The starting design is a 65-residue helical minibinder directed against a PemK-like protein from Bacillota.

Target sequence: MIIVDSDVWFAKFPLEEDNSQYISRPVIILNSDRLEVLVIKVTKTAPRTNDKYDIPIIYWQYDNLRFKSTARVAKAILLSSSQLEFKIGSLHPSDFANIEEAFIQFISENG

Starting binder sequence: SHMKELMKYFSLPLLKAIYRVLARVLRRYKRMHRRGEGDPRRVRKLMRETRLLMKVAKKYIKEMQ

Predicted structure:
């Protein structure tokens, strides 16, 4: 299994209400290591107007996403690489750069 | 900042992942600076902020190894 940063995967992602349960959803690979991957949650919900860490994915059609999608940068988590199911596609470089910058701002400004 | 203080509680794998993202992004900002791309004041600010976060993350990585 080859995991490349900026790729989009379907992955088992913990439910916010019950972290012992999982739902499969798209995630962006922010950084991968052999056993762990730092991922960002992808949703089809539009960015909320008052959440500067909801980053729209501009080129979603070229990434094999079926819908307009939002990167929820504030929902970045570390997963086991075994929780990745299959690769959907790869982000356009400008979308990945926007998401990386938002991630740095998120770390710098709040937890 | 609160986040810098919170990094001491992050797991080693999480700290390493964050450090690698910061390093990749810093390399991109350095390239932009050399090529004169973007607003130079903004690019320099981003470089400084990224370097600071890398220093903090590296500190905690070394303490946990």

All structures and outcomes described here are computed rather than measured.

The binder rests mainly on its second helix. Its A17, I18, V21, L22 and V25 cover a largely hydrophobic surface that includes target L30, L38, F103 and I104, while its R24 and R28 reach the acidic patch of target D5 and E100. From the third helix, R42 pairs with target E101, and L53 lies against target I107 and S108.

The first step combines I18M and R20D, and ranks about level with the starting design, which remains the baseline. Methionine keeps the contact with target F103 and extends to I107. Aspartate, like the arginine it replaces, hydrogen-bonds to target N31; it also gains a salt bridge to target R34 but sits near the like charge of D33. These changes may offset one another, or simply matter little.

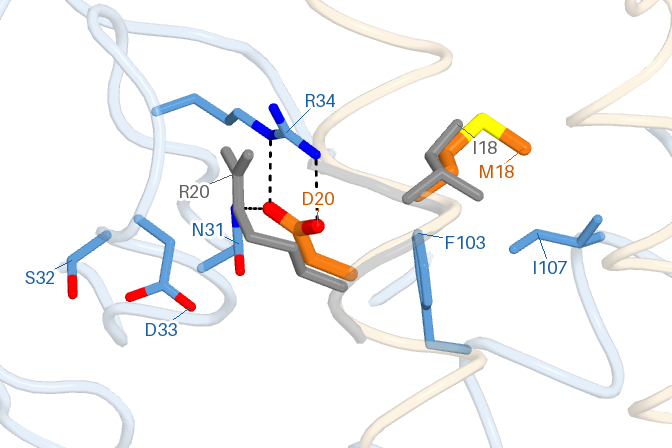
R20D and I18M near target N31, D33, R34, F103 and I107, with old side chains in gray, new ones in orange and target residues in blue. Only one of the repeated predictions is pictured each time, with dashes for its possible hydrogen bonds; the text counts only contacts that most of the models share.

V21Q is predicted to destabilize the complex greatly. In the baseline, this valine in the middle of the second helix nestles against target L30, N31 and F103. The variant cannot be placed reliably, but a likely cause is the cost of burying a longer, polar side chain in a mostly nonpolar site.

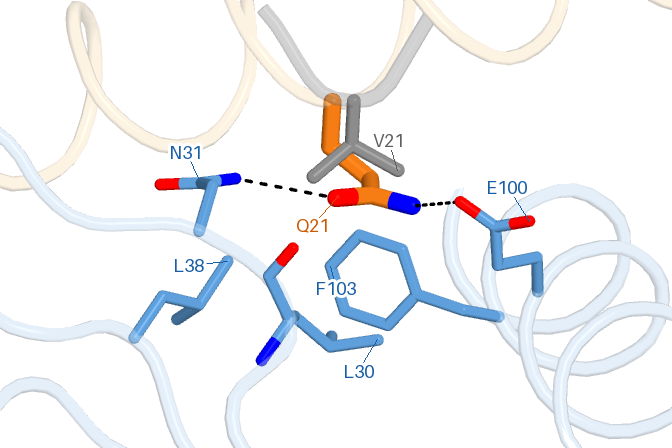
V21Q with target L30, N31, L38 and F103.

With A17S and R24E together, predicted affinity decreases sharply, and no dependable binding mode emerges. Binder A17 normally touches target N31 and L38. Binder R24 forms salt bridges with target D5 and E100, lies against F96 and hydrogen-bonds to the L30 backbone. Glutamate would probably be repelled by that acidic patch, although the serine may share the blame.

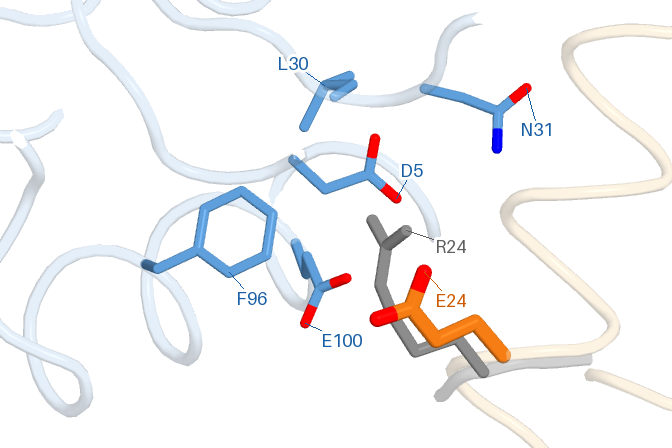
R24E with target D5, L30, F96 and E100.

The pairing of R24L with R42Q ranks far worse than the baseline, and its position on the target is uncertain. Leucine could suit target F96 but cannot reproduce the polar interactions of R24, and glutamine gives up the salt bridge to target E101. The loss of positive charge opposite these carboxylates is a plausible cause.

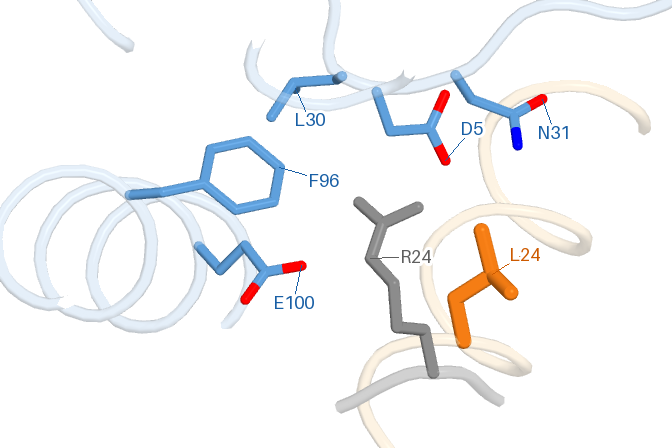
R24L beside target D5, L30, F96 and E100.

The next step, R24A with L46I, is computed to be unfavorable, again without a reliable arrangement of the complex. Binder L46, on the third helix, only grazes target E101, whereas alanine at position 24 removes the whole arginine network. R24A is therefore the likelier cause, though the step does not separate the mutations.

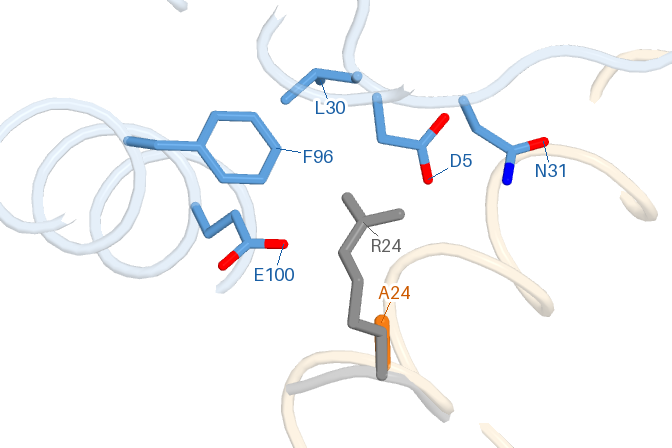
R24A among target D5, L30, F96 and E100.

Introducing V21E and V25L produces a large decrease in predicted affinity and leaves no trustworthy structure to inspect. Leucine adds bulk where V25 meets target E100 and I104, and glutamate would put a charge against target L30 and F103. Taken with V21Q, this suggests that position 21 needs to stay nonpolar.

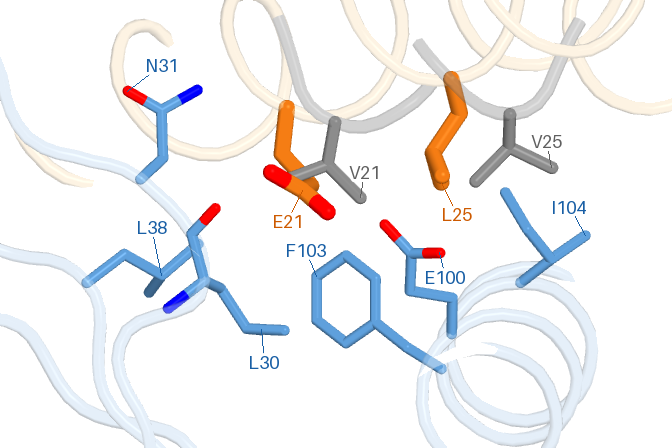
V21E and V25L with target L30, E100, F103 and I104.

R20K alone leaves the ranking essentially unchanged. Lysine still touches target N31, but lacks the arginine's hydrogen bond to it and the contact with target D33. Those interactions therefore appear to contribute little.

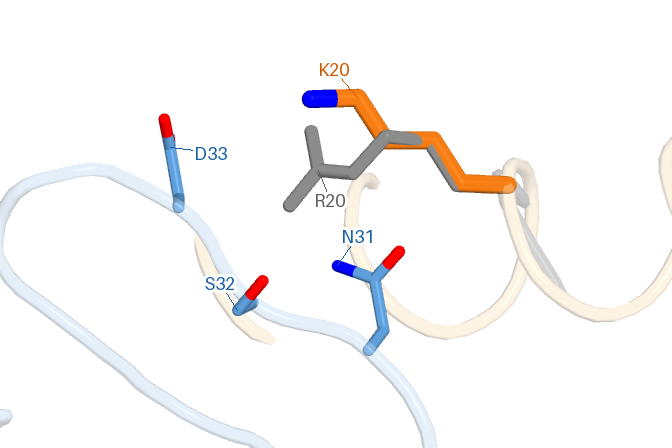
R20K with target N31, S32 and D33.

M3L combined with R20Y is computed to be roughly neutral. Near the binder's N terminus, M3 lies against target I107 and G111, while leucine only brushes S108 and G111. Tyrosine stays against target N31 and hydrogen-bonds to D5 instead. Position 20 thus seems to accept acidic, basic and aromatic side chains.

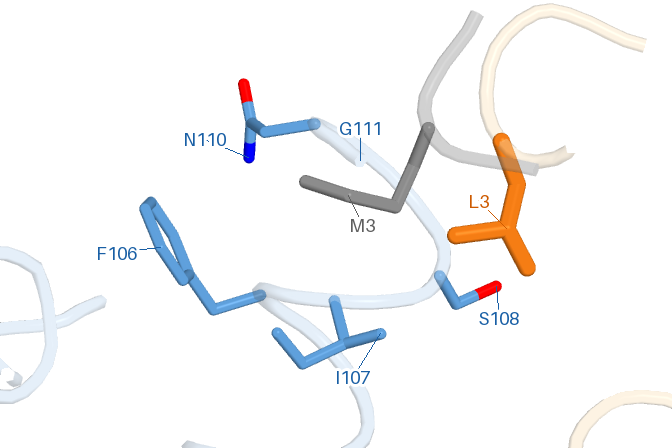
M3L with target I107, S108 and G111.

K4G is predicted to stabilize the complex greatly, and the variant becomes the baseline. The lysine, in the N-terminal loop, has no lasting contact with the target. Glycine forms a backbone-to-backbone hydrogen bond with target S108, and binder E5 and L6 form similar bonds with target G111, while binder M3 shifts from target I107 toward S108. Glycine allows backbone angles that other residues disfavor, which probably lets this segment settle against the end of the target's C-terminal helix.

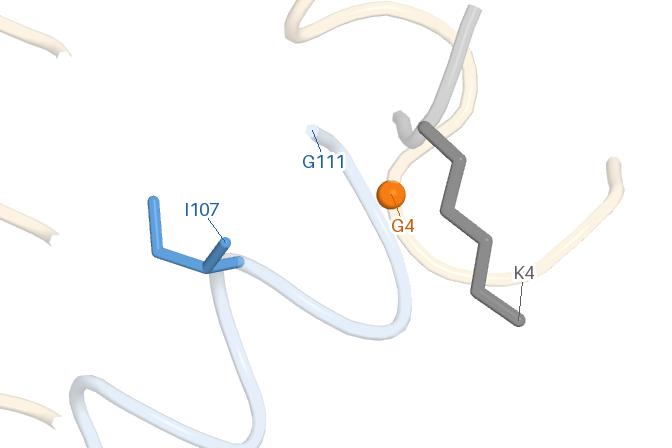
K4G with target I107 and G111.

Adding L6F and V25A increases predicted affinity, and both are carried forward. In the first helix, phenylalanine keeps the leucine's packing and backbone hydrogen bond with target G111 and also reaches N110. Alanine retains the contact with target E100 but releases I104, which binder Y29 now touches. Binder I18 gains target I107, while R24 packs less closely on target D5. The smaller residue may let the second helix reseat, but neither mutation can be credited alone.

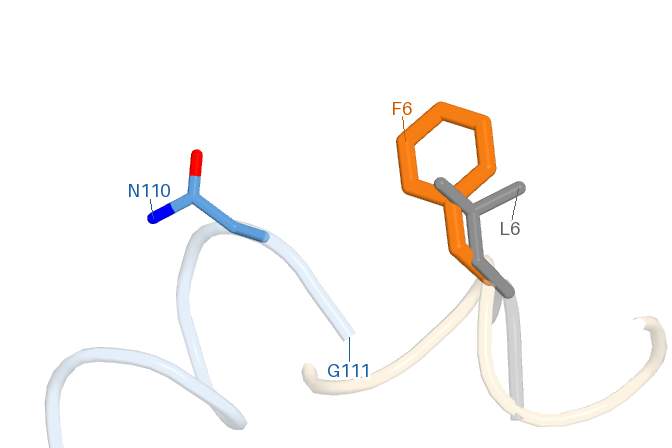
L6F with target N110 and G111.

The step that introduces M3P and L46M ranks better, and both mutations join the baseline. Position 3 only skims target S108, before and after. At position 46, a marginal contact with target E101 gives way to packing against both E101 and I104. Nearby, binder E49 gains a hydrogen bond to target S108, and binder L53 reaches target I104. The long, flexible methionine plausibly helps the third helix engage, although proline may contribute by restraining the loop.

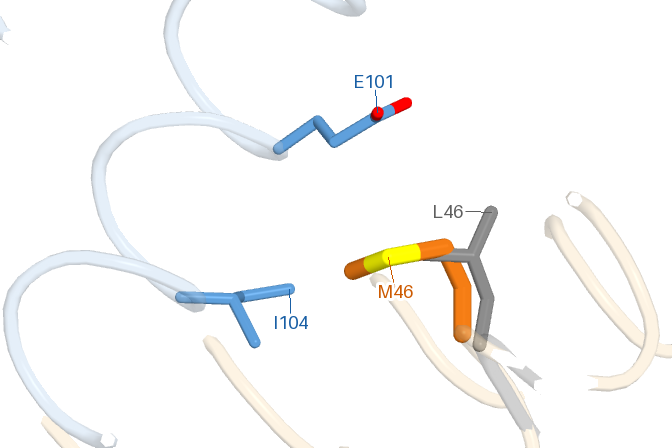
L46M with target E101 and I104.

F10V together with L22V is predicted to destabilize the complex. Valine at loop position 10 loses the phenylalanine's contact with target G111, whereas valine at position 22 still touches target I104. Some packing is gained elsewhere, but the backbone hydrogen bonds from binder G4, F6 and M7 to target S108 and G111 disappear. Loosening of the N-terminal segment may explain the result, whichever mutation causes it.

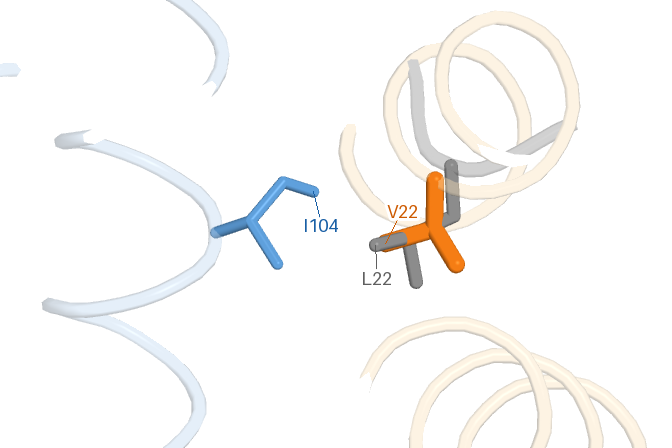
L22V with target I104.

On its own, L22Y ranks far worse than the baseline. Tyrosine keeps the leucine's contact with target I104 and adds I107, yet binder F6, M7 and Y29 lose their packing on target N110, G111 and I104, respectively. The ring is probably too bulky for this site and displaces its neighbors, so a local gain in contact comes at a wider cost.

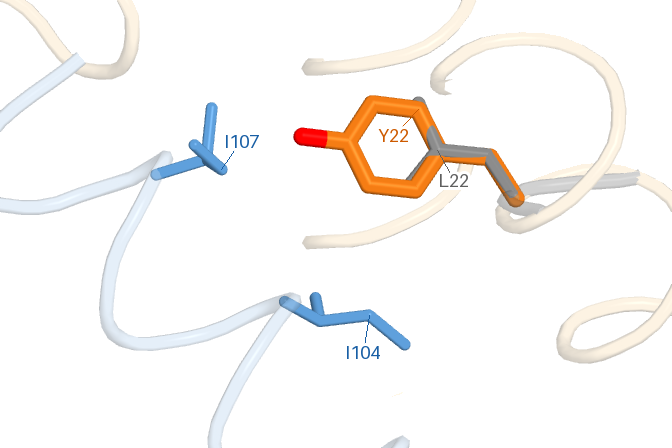
L22Y with target I104 and I107.

Predicted affinity holds about steady with F6I and E49I, and the baseline is retained. Isoleucine at position 6 still meets target N110 and G111, but binder positions 6 and 7 lose their backbone hydrogen bonds to G111, and I49 cannot keep the glutamate's bond to target S108. New interactions may compensate: binder Y29 hydrogen-bonds to target E101, and binder F10 and M46 reach target I107 and Q105, respectively.

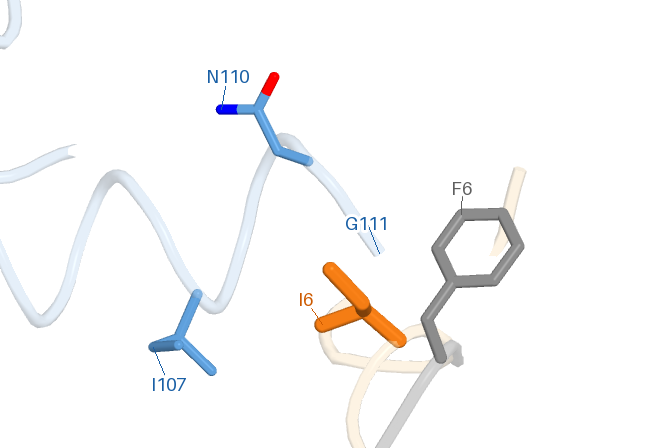
F6I with target I107, N110 and G111.

The combination of M7I and R24N is computed to be unfavorable. Isoleucine preserves the backbone bond to target G111 but loses the methionine's contact with I107. Asparagine, short and neutral, only just reaches target D5 and N31, and the arginine's salt bridges and bond to the target L30 backbone are gone. This fits the earlier results at position 24, although M7I may add to the loss.

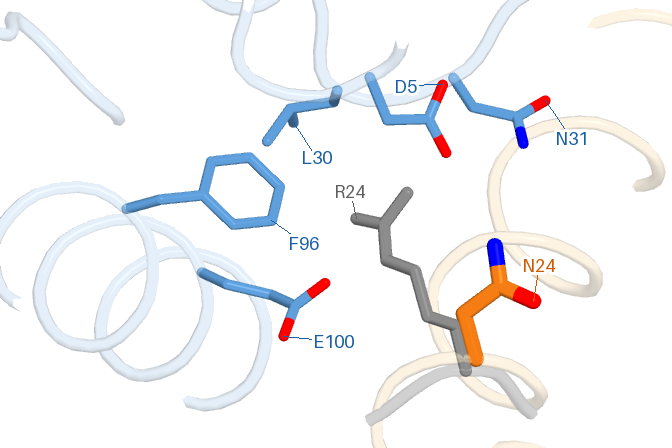
R24N with target D5, L30, N31, F96 and E100.

R42K with K45E makes no appreciable difference to the ranking, and neither is kept. Lysine maintains the salt bridge to target E101, suggesting that either positive side chain serves. Binder K45 has only a glancing contact with target Q105, so little seems to be lost when glutamate makes no steady contact.

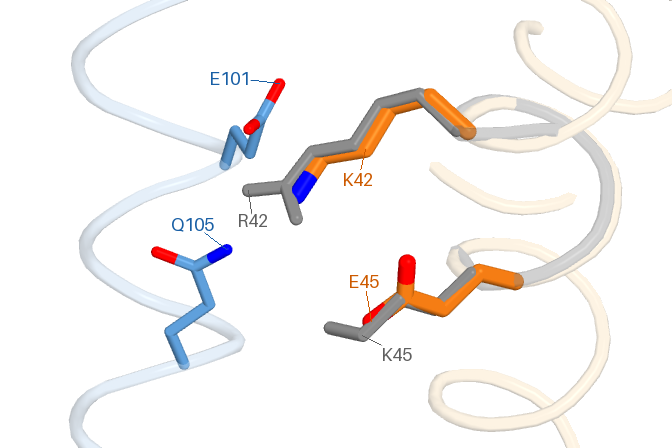
R42K and K45E with target E101 and Q105.

When R20M and L53P are introduced, predicted affinity decreases. Methionine loses the hydrogen bond to target N31, but lysine did so without penalty, which points toward L53P. Proline still touches target I107 and S108 but no longer I104, and it may distort the third helix because it lacks a backbone amide hydrogen. Binder G4 also loses its bond to target S108, and binder F6 and M7 lose some packing.

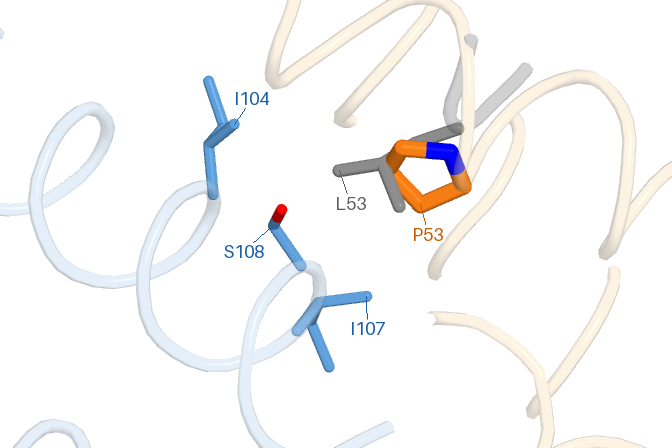
L53P with target I104, I107 and S108.

The best design overall carries M3P, K4G, L6F, V25A and L46M. It ranks far better than the starting design, and its interface is predicted with confidence.

Final binder sequence: SHPGEFMKYFSLPLLKAIYRVLARALRRYKRMHRRGEGDPRRVRKMMRETRLLMKVAKKYIKEMQ

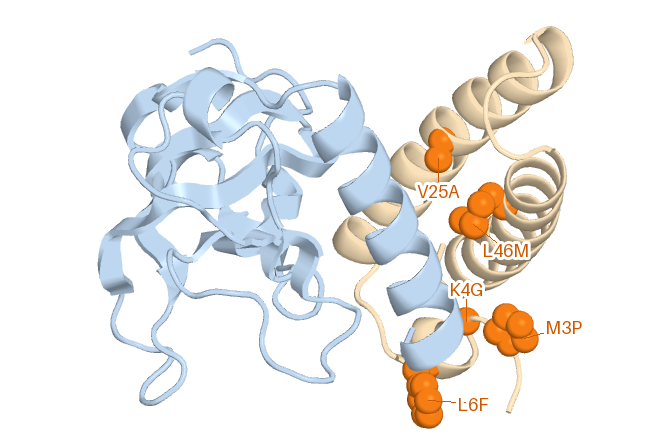
The whole final complex, with the target in pale blue, the binder in pale orange and side chains that differ from the start as orange spheres.

Against this target, the predictions favor a closely fitted nonpolar core bordered by positive charge. Binder I18, V21 and L22 cover target L30, F103, I104 and I107, supported by binder Y29, M46 and L53, with valine preferred at position 21 and leucine at 22 among the residues tried. Binder R24 and R28 face the patch of target D5 and E100, and either arginine or lysine at position 42 pairs with target E101. Every variant lacking R24 ranks worse, although each carries another mutation. Glycine at position 4 gives the clearest individual gain, apparently by letting the binder backbone hydrogen-bond to target S108 and G111. F6 with A25, and P3 with M46, are favored as pairs, while positions 20 and 45 appear permissive. The predictions argue against polar or charged residues at position 21, a large aromatic ring at 22 and loss of the arginine at 24, and, less certainly, against a smaller side chain at 10 or a proline at 53.